# Side-chain requirements of a minibinder for a Sulfolobaceae Pleckstrin homology protein

The target is a bacterial Pleckstrin homology domain-containing protein from Sulfolobaceae.

Target sequence: MVQICIKGDNLIIKLKGFEKVVALKGSLKIPFNCVGRVAYVKDLDDTEKEQIYPKMRLGGLSIGEILYGGFTTSLGLAFFATKKLERSIVIYIKCSFPYKIVVIEVSDSETLSELEKKLKNSDSSD

Starting binder: DEEEEEEINIANLIEVAFNSKKLKKLMEEFDKLENIDFKEAFKFLKKLVRKRRKKNGGKKFLSIKDNIEILDEFFKKVIEENKKKQ

Folding the sequences together gives this model.
Amino acid sequence: MVQICIKGDNLIIKLKGFEKVVALKGSLKIPFNCVGRVAYVKDLDDTEKEQIYPKMRLGGLSIGEILYGGFTTSLGLAFFATKKLERSIVIYIKCSFPYKIVVIEVSDSETLSELEKKLKNSDSSD
Amino acid sequence: DEEEEEEINIANLIEVAFNSKKLKKLMEEFDKLENIDFKEAFKFLKKLVRKRRKKNGGKKFLSIKDNIEILDEFFKKVIEENKKKQ
Repeated sequence: MVQICIKGDNLIIKLKGFEKVVALKGSLKIPFNCVGRVAYVKDLDDTEKEQIYPKMRLGGLSIGEILYGGFTTSLGLAFFATKKLERSIVIYIKCSFPYKIVVIEVSDSETLSELEKKLKNSDSSD
Repeated sequence: DEEEEEEINIANLIEVAFNSKKLKKLMEEFDKLENIDFKEAFKFLKKLVRKRRKKNGGKKFLSIKDNIEILDEFFKKVIEENKKKQ
């Protein structure tokens, strides 16, 4: 499972122990103003699911539903850290950053709730 | 085919690592390490899986006991090598 936390002006995504090895990466540091939409993969429509579906593995592990590492998608370069897409969130990146999307399975529902709350407060829509 | 089997065995280690109380302390110590060469660590992990499969007569899947022993050896070795660089 992946931990997320908000530290200053950044969203920090930390992989733990063994996941770091298979993903070939220990963490991501994303400026919070670059974080666009955050959604549960299970709530995406068929077109949106196709857009985030991994196509080519660039490095890491890909077997069945288990995805760790860098992949291409129709939206561009993506980082995956998940054992099942239906349990994942997708984070869309709206700046120039190595990845266009990040698809992760988070273990901490309280931190996820905090993220959703901060995105709502920074967005006038709700 | 053998490459797919190897990746399946590696994926099974993810589940074992998350569920093993025996490995918790080693993983906490591993998480404190800096400057880990993840490519080399992954290569080493693959070698451990191959060695254990060969010892078991080339069976497709390793037991939970085998997976715990692989992870124990993996974490101890990486921690030990990292300390030598200090």

All structures and effects on binding described here come from a prediction model and are presumably reasonable estimates, not measurements.

## Helices 1 and 2 around target F18 and V21

The first design combines A11->N, L13->A and F18->L in binder helix 1, where A11 grazes target L61, I63 and I66, L13 rests on target F18, and F18 meets target E19. Together, the mutations make for a worse predicted binder. No reliable placement emerges; lost nonpolar contact may be responsible, but no single mutation can be blamed.

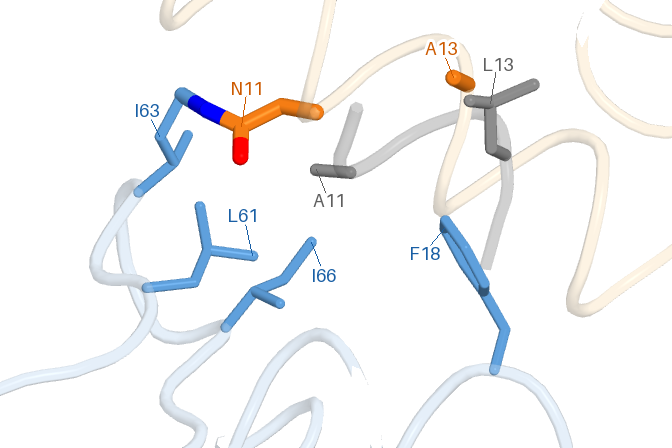
A11->N and L13->A near target F18, L61, I63 and I66, with old side chains gray, new ones orange and target residues blue. Only one of the repeated predictions is pictured each time, with dashes for its possible hydrogen bonds; the description keeps to bonds found in a majority of the models.

L13->V alone alters the binder leucine lying against target F18. The variant is predicted to be affinity-lowering. Its pose is uncertain, and the shorter, branched valine probably cannot reach the ring as well.

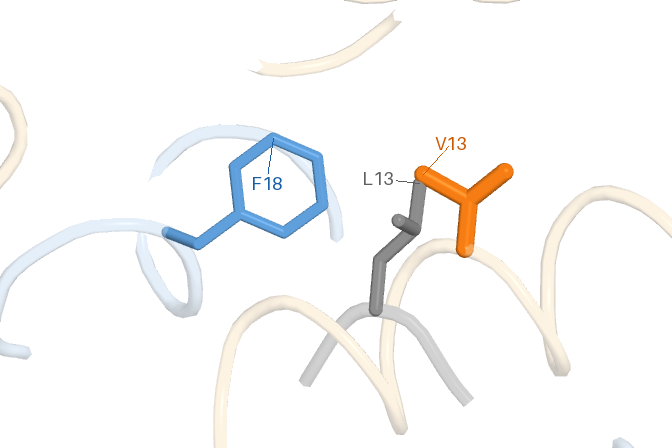
L13->V beside target F18.

In binder helix 2, F30->D replaces a ring that covers target G17, K20 and V21. Against the working design, still the starting sequence, this is predicted to leave a poorer binder. The model finds no dependable pose, plausibly because a small, charged side chain cannot cover this largely nonpolar patch.

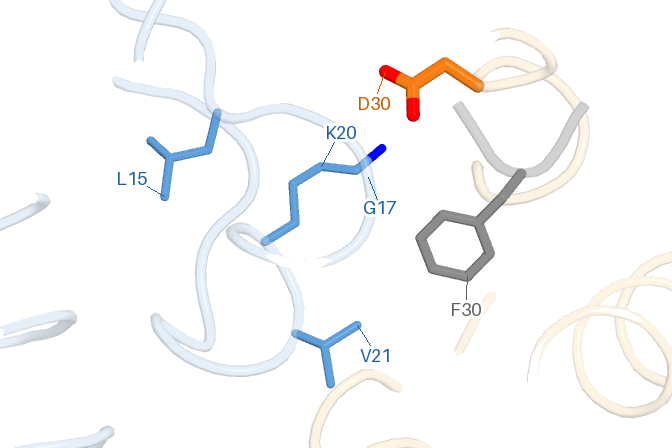
F30->D, superposed on the earlier pose, with target L15, G17, K20 and V21.

## The edges at target L24 and I63, and the surface between

K39->N changes a residue of binder helix 3 that only brushes target L24. With this mutation, the working design is expected to be roughly matched as a binder. Asparagine brushes L24 too, suggesting a peripheral position, although binder F38 loses contact with target V21. The mutation is not retained.

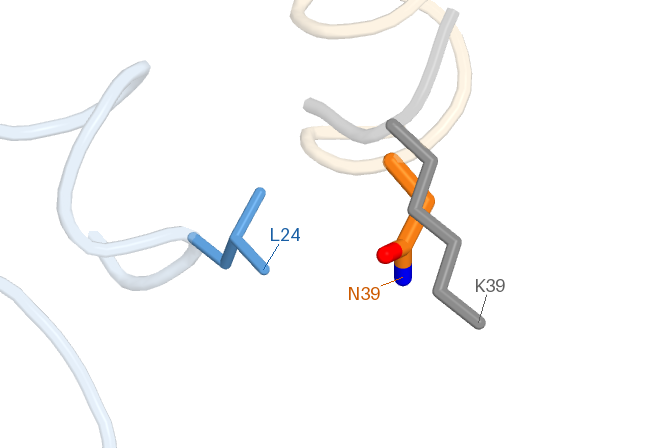
K39->N beside target L24.

E4->G removes a side chain of binder helix 1 that skims target I63. It appears to have little effect on predicted binding and is not kept. Glycine remains at the fringe of I63, while binder A11 settles against target I66 without evident benefit.

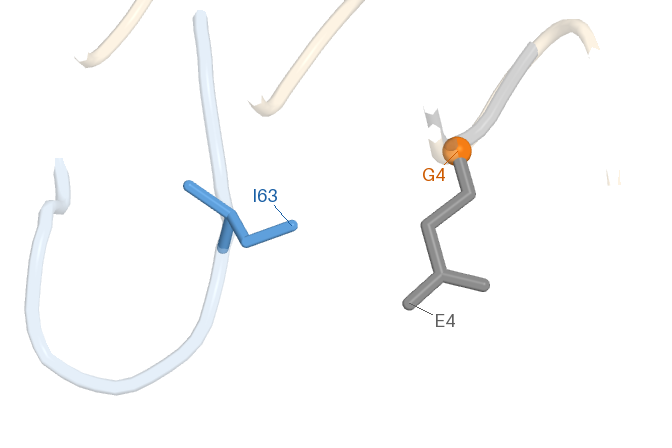
E4->G beside target I63.

The next design joins I14->K, D31->V and F38->Q. Binder I14 sits among target F18, V22 and Y68; binder D31 hydrogen-bonds to the target G17 backbone and pairs with K20; binder F38 spans target K20, V21 and L24 to G26. Relative to the working design, this is a far poorer binder in the model. No trustworthy pose remains, perhaps because polar groups enter nonpolar sites just as a salt bridge disappears.

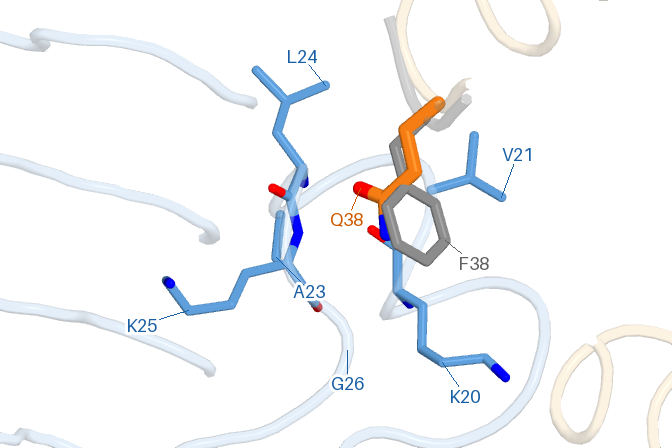
F38->Q, superposed on the earlier pose, with target K20, V21 and A23 to G26.

I10->M, F18->M and F38->Y alter, respectively, the binder's light contact with target F18, V22 and L61, its contact with target E19, and its ring over the target L24 loop. They make for an essentially unchanged predicted binder and are set aside. Binder M10 stays marginal, M18 leans on target K83, and Y38 keeps most of the old footprint. Binder E7 gains a hydrogen bond to the target S62 backbone.

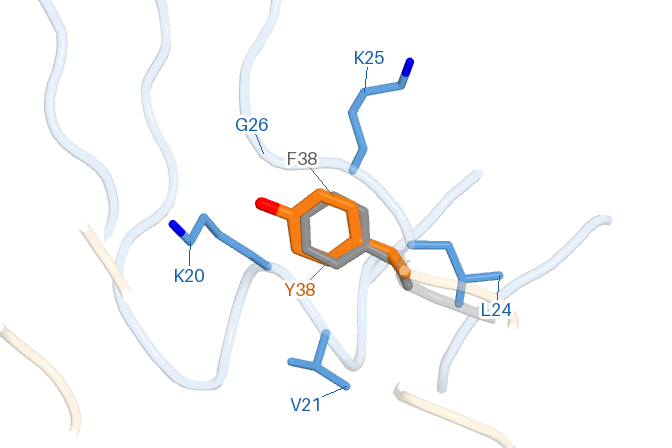
F38->Y against target K20, V21, L24, K25 and G26.

E4->D shortens the binder glutamate at the edge of target I63. The variant is computed to be affinity-preserving and is not adopted. Aspartate makes the same glancing contact, and binder F18 parts from target E19 at no apparent cost.

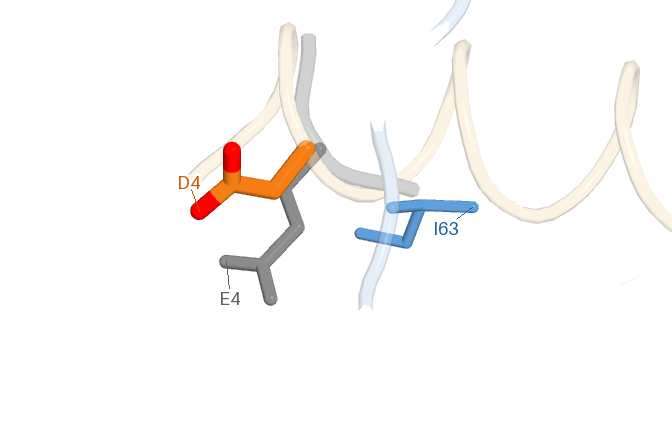
E4->D beside target I63.

E4->Q instead removes the charge beside target I63. It is predicted to leave binding about the same, so the working design stands. Glutamine finds no lasting partner, which suggests that neither length nor charge matters much here.

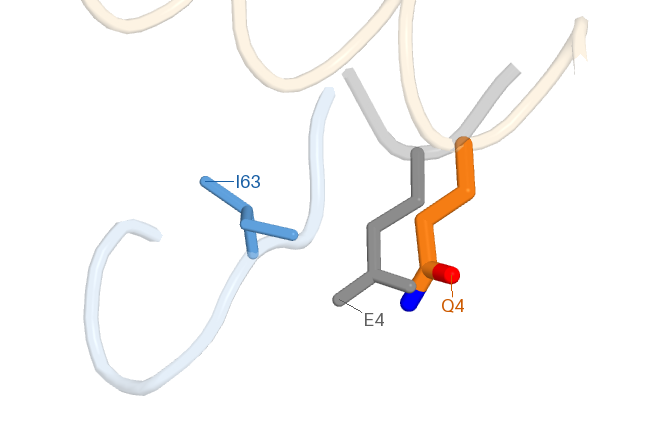
E4->Q with target I63.

## The charged sites at target K20 and K83

D31->H replaces the aspartate of binder helix 2 that engages target K20 and the G17 backbone. If it is introduced, the working design is expected to remain the better binder. The variant cannot be placed with confidence; bulkier and mostly neutral, histidine is unlikely to reproduce the salt bridge.

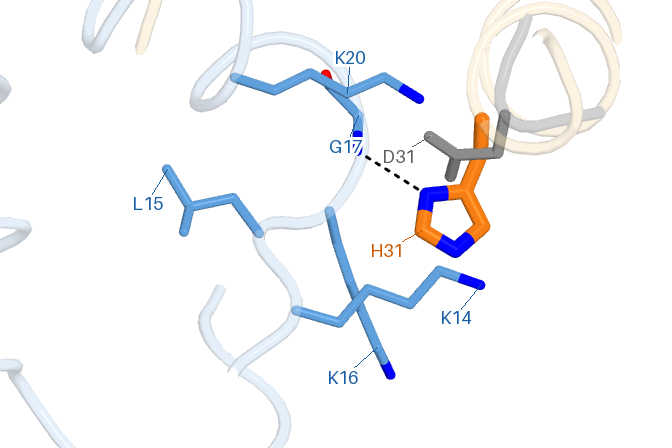
D31->H near target K14 to G17 and K20.

F18->E puts an acid in binder helix 1 where a ring lay against target E19. It appears to improve predicted binding greatly and enters the working design. Binder E18 forms a salt bridge with target K83, which presumably outweighs both the nearby like charge of target E19 and the lost contact between binder F38 and target V21. Methionine also reached K83, in a combination that brought no gain, so charge seems to be what counts.

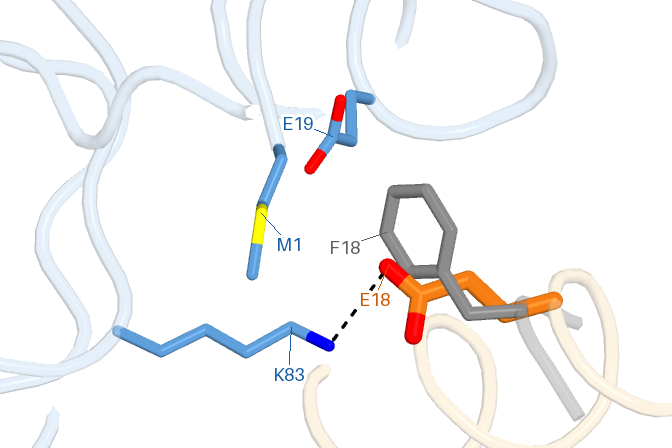
F18->E with target M1, E19 and K83.

E18->D, F30->Y and D31->N then alter the binder's new partner for target K83, along with its ring and acid facing target G17 and K20. Relative to the working design, the modelled binder is far poorer. Binder D18 keeps the bridge and Y30 the ring's contacts, but N31 only grazes target K16, G17 and K20. Losing the polar bonds of D31 is a plausible cause, though not an isolated one.

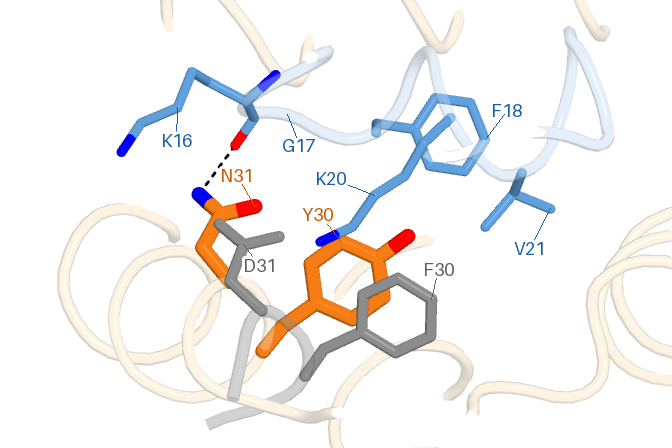
F30->Y and D31->N near target K16, G17, F18, K20 and V21.

## The aromatic contacts along target G17 to G26

E15->I, F38->Y and L71->M come together. Binder E15 now lies only loosely against target K83, F38 covers target K20 and the L24 loop, and L71, in helix 4, touches target F18. The set makes for a much worse predicted binder. The binder docks differently, with I15 at target G60 and L61, M71 at target F18 and L61, and Y38 hydrogen-bonded to the target G26 backbone. These new contacts apparently do not compensate for the rearrangement.

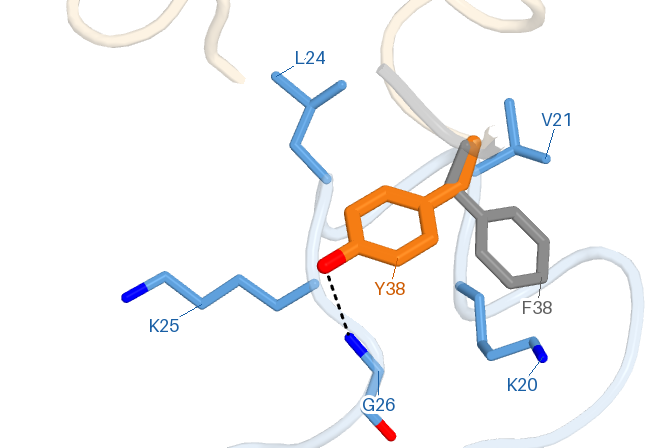
F38->Y, with the old binder superposed on the new pose, near target K20, V21 and L24 to G26.

F38->L removes the ring of binder helix 3 that covers target K20 and L24 to G26. The variant is predicted to be affinity-preserving and is not carried forward. Leucine trades target G26 for V21, and binder E18 gains a hydrogen bond to the target M1 backbone. Nonpolar bulk thus seems sufficient at position 38.

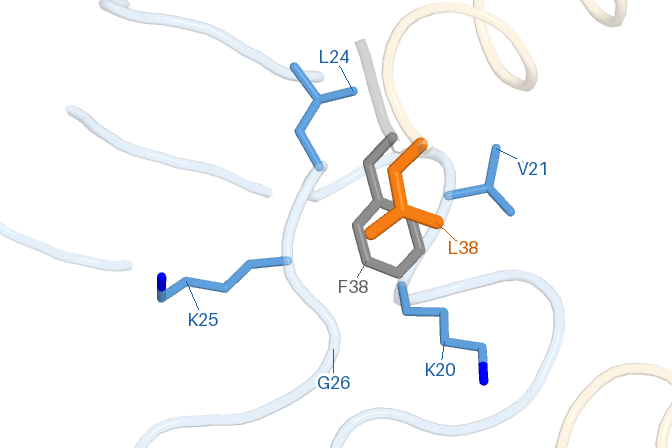
F38->L against target K20, V21, L24, K25 and G26.

F30->V shrinks the binder side chain over target G17, K20 and V21. It is predicted to leave a far poorer binder. Valine retains G17 and makes a backbone hydrogen bond to K20, but it misses V21, and binder D31 loses its salt bridge. Despite new packing elsewhere, the ring seems necessary, perhaps partly to position D31.

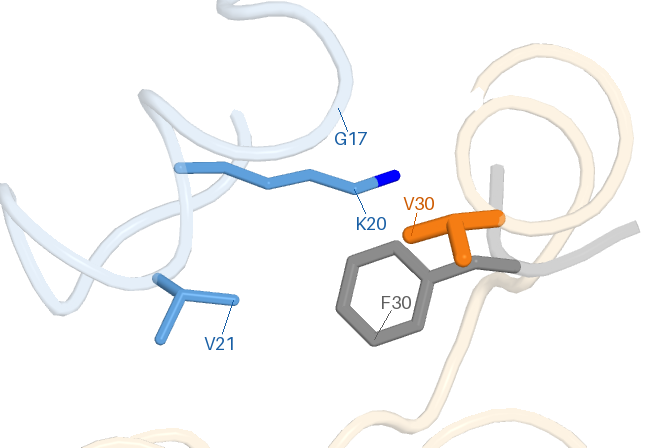
F30->V with target G17, K20 and V21.

E4->F, F30->D and F74->M change that same binder ring, the glutamate now resting on target I63, and a helix 4 ring touching target V21. With these mutations made, the working design is expected to be the better binder by far. No credible pose is found. F30->D was unfavorable alone and probably contributes again.

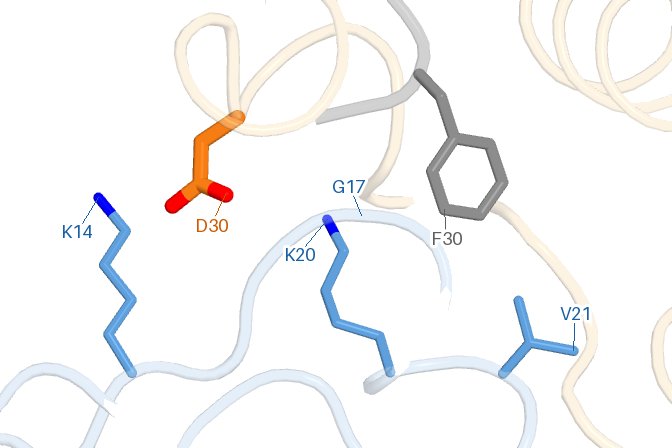
F30->D, superposed on the earlier pose, near target K14, G17, K20 and V21.

E15->D, F38->Y and F42->Y shorten the binder acid near target K83 and add hydroxyls to the helix 3 rings, F38 over the target L24 loop and F42 on target V21, V22 and L24. The combination appears to improve predicted binding, and all three join the working design. Both tyrosines preserve the old contacts, while binder D15 forms a salt bridge with target K83. Binder E18 no longer crowds target E19, and binder E7 reaches target I63. Better charge pairing is a reasonable explanation, but the contributions cannot be separated.

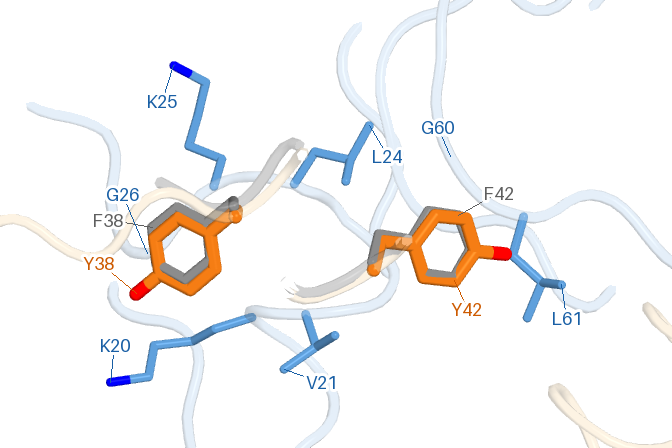
F38->Y and F42->Y with target K20, V21, L24 to G26, G60 and L61.

## Helix 1 against target F18 and I63

L13->M replaces the binder leucine on target F18. Relative to the working design, it gives a better predicted binder and is kept. Methionine holds the same contact, while binder I10 closes onto target F18 and binder A11 onto target I63. A longer, flexible chain may let the helix seat more snugly, consistent with the setback from the shorter valine.

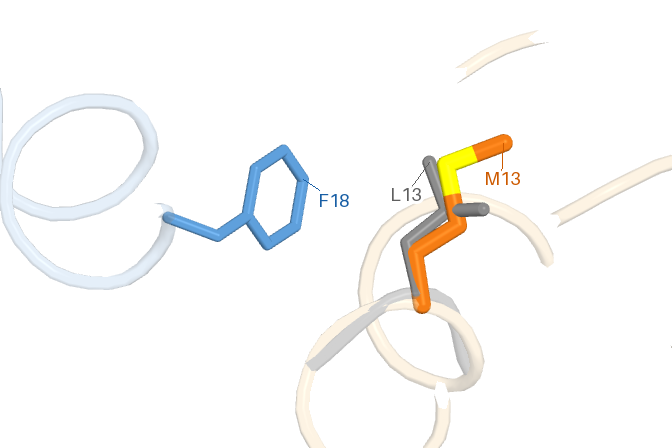
L13->M beside target F18.

I8->K introduces a charge where the binder isoleucine lies against target I63. It makes for an about equivalent predicted binder and is not retained. Lysine maintains the contact, probably through the nonpolar part of its chain.

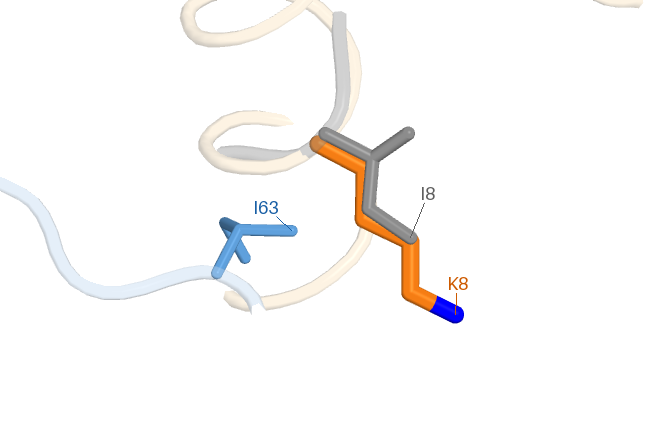
I8->K beside target I63.

## The interface as a whole

The best design carries L13->M, E15->D, F18->E, F38->Y and F42->Y. It has a confidently modelled interface and is predicted to bind far better than the start.

Final binder: DEEEEEEINIANMIDVAENSKKLKKLMEEFDKLENIDYKEAYKFLKKLVRKRRKKNGGKKFLSIKDNIEILDEFFKKVIEENKKKQ

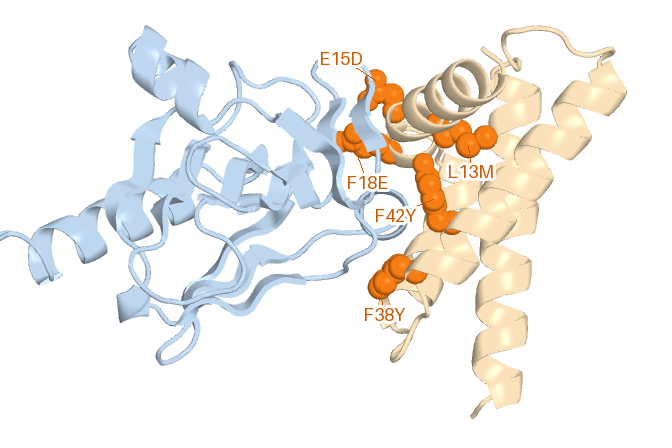
The final complex, with the target pale blue, the binder pale orange and the side chains that differ from the start as orange spheres.

The predictions favor a nonpolar enclosure for target F18, built from binder I10, M13, I14, A17, L45, L71 and F75, with methionine preferred at 13. Binder F30, Y42 and F74 cover target V21, while position 38 accepts a bulky aromatic residue or leucine against the neighboring loop. Binder E7, I8 and A11 meet target I63, and positions 4, 8 and 39 tolerate the single mutations tried.

Around this core, the predictions favor acids facing the target's basic residues: binder E7 at R57, D31 at K20, and D15 and E18 at K83, with E18 giving the clearest individual gain. They disfavor shortening binder residue 13, placing a small or charged side chain at 30, and removing the carboxylate at 31. Polar replacements at 14 and 38 and a nonpolar one at 15 also look risky, although that evidence comes only from combined mutations.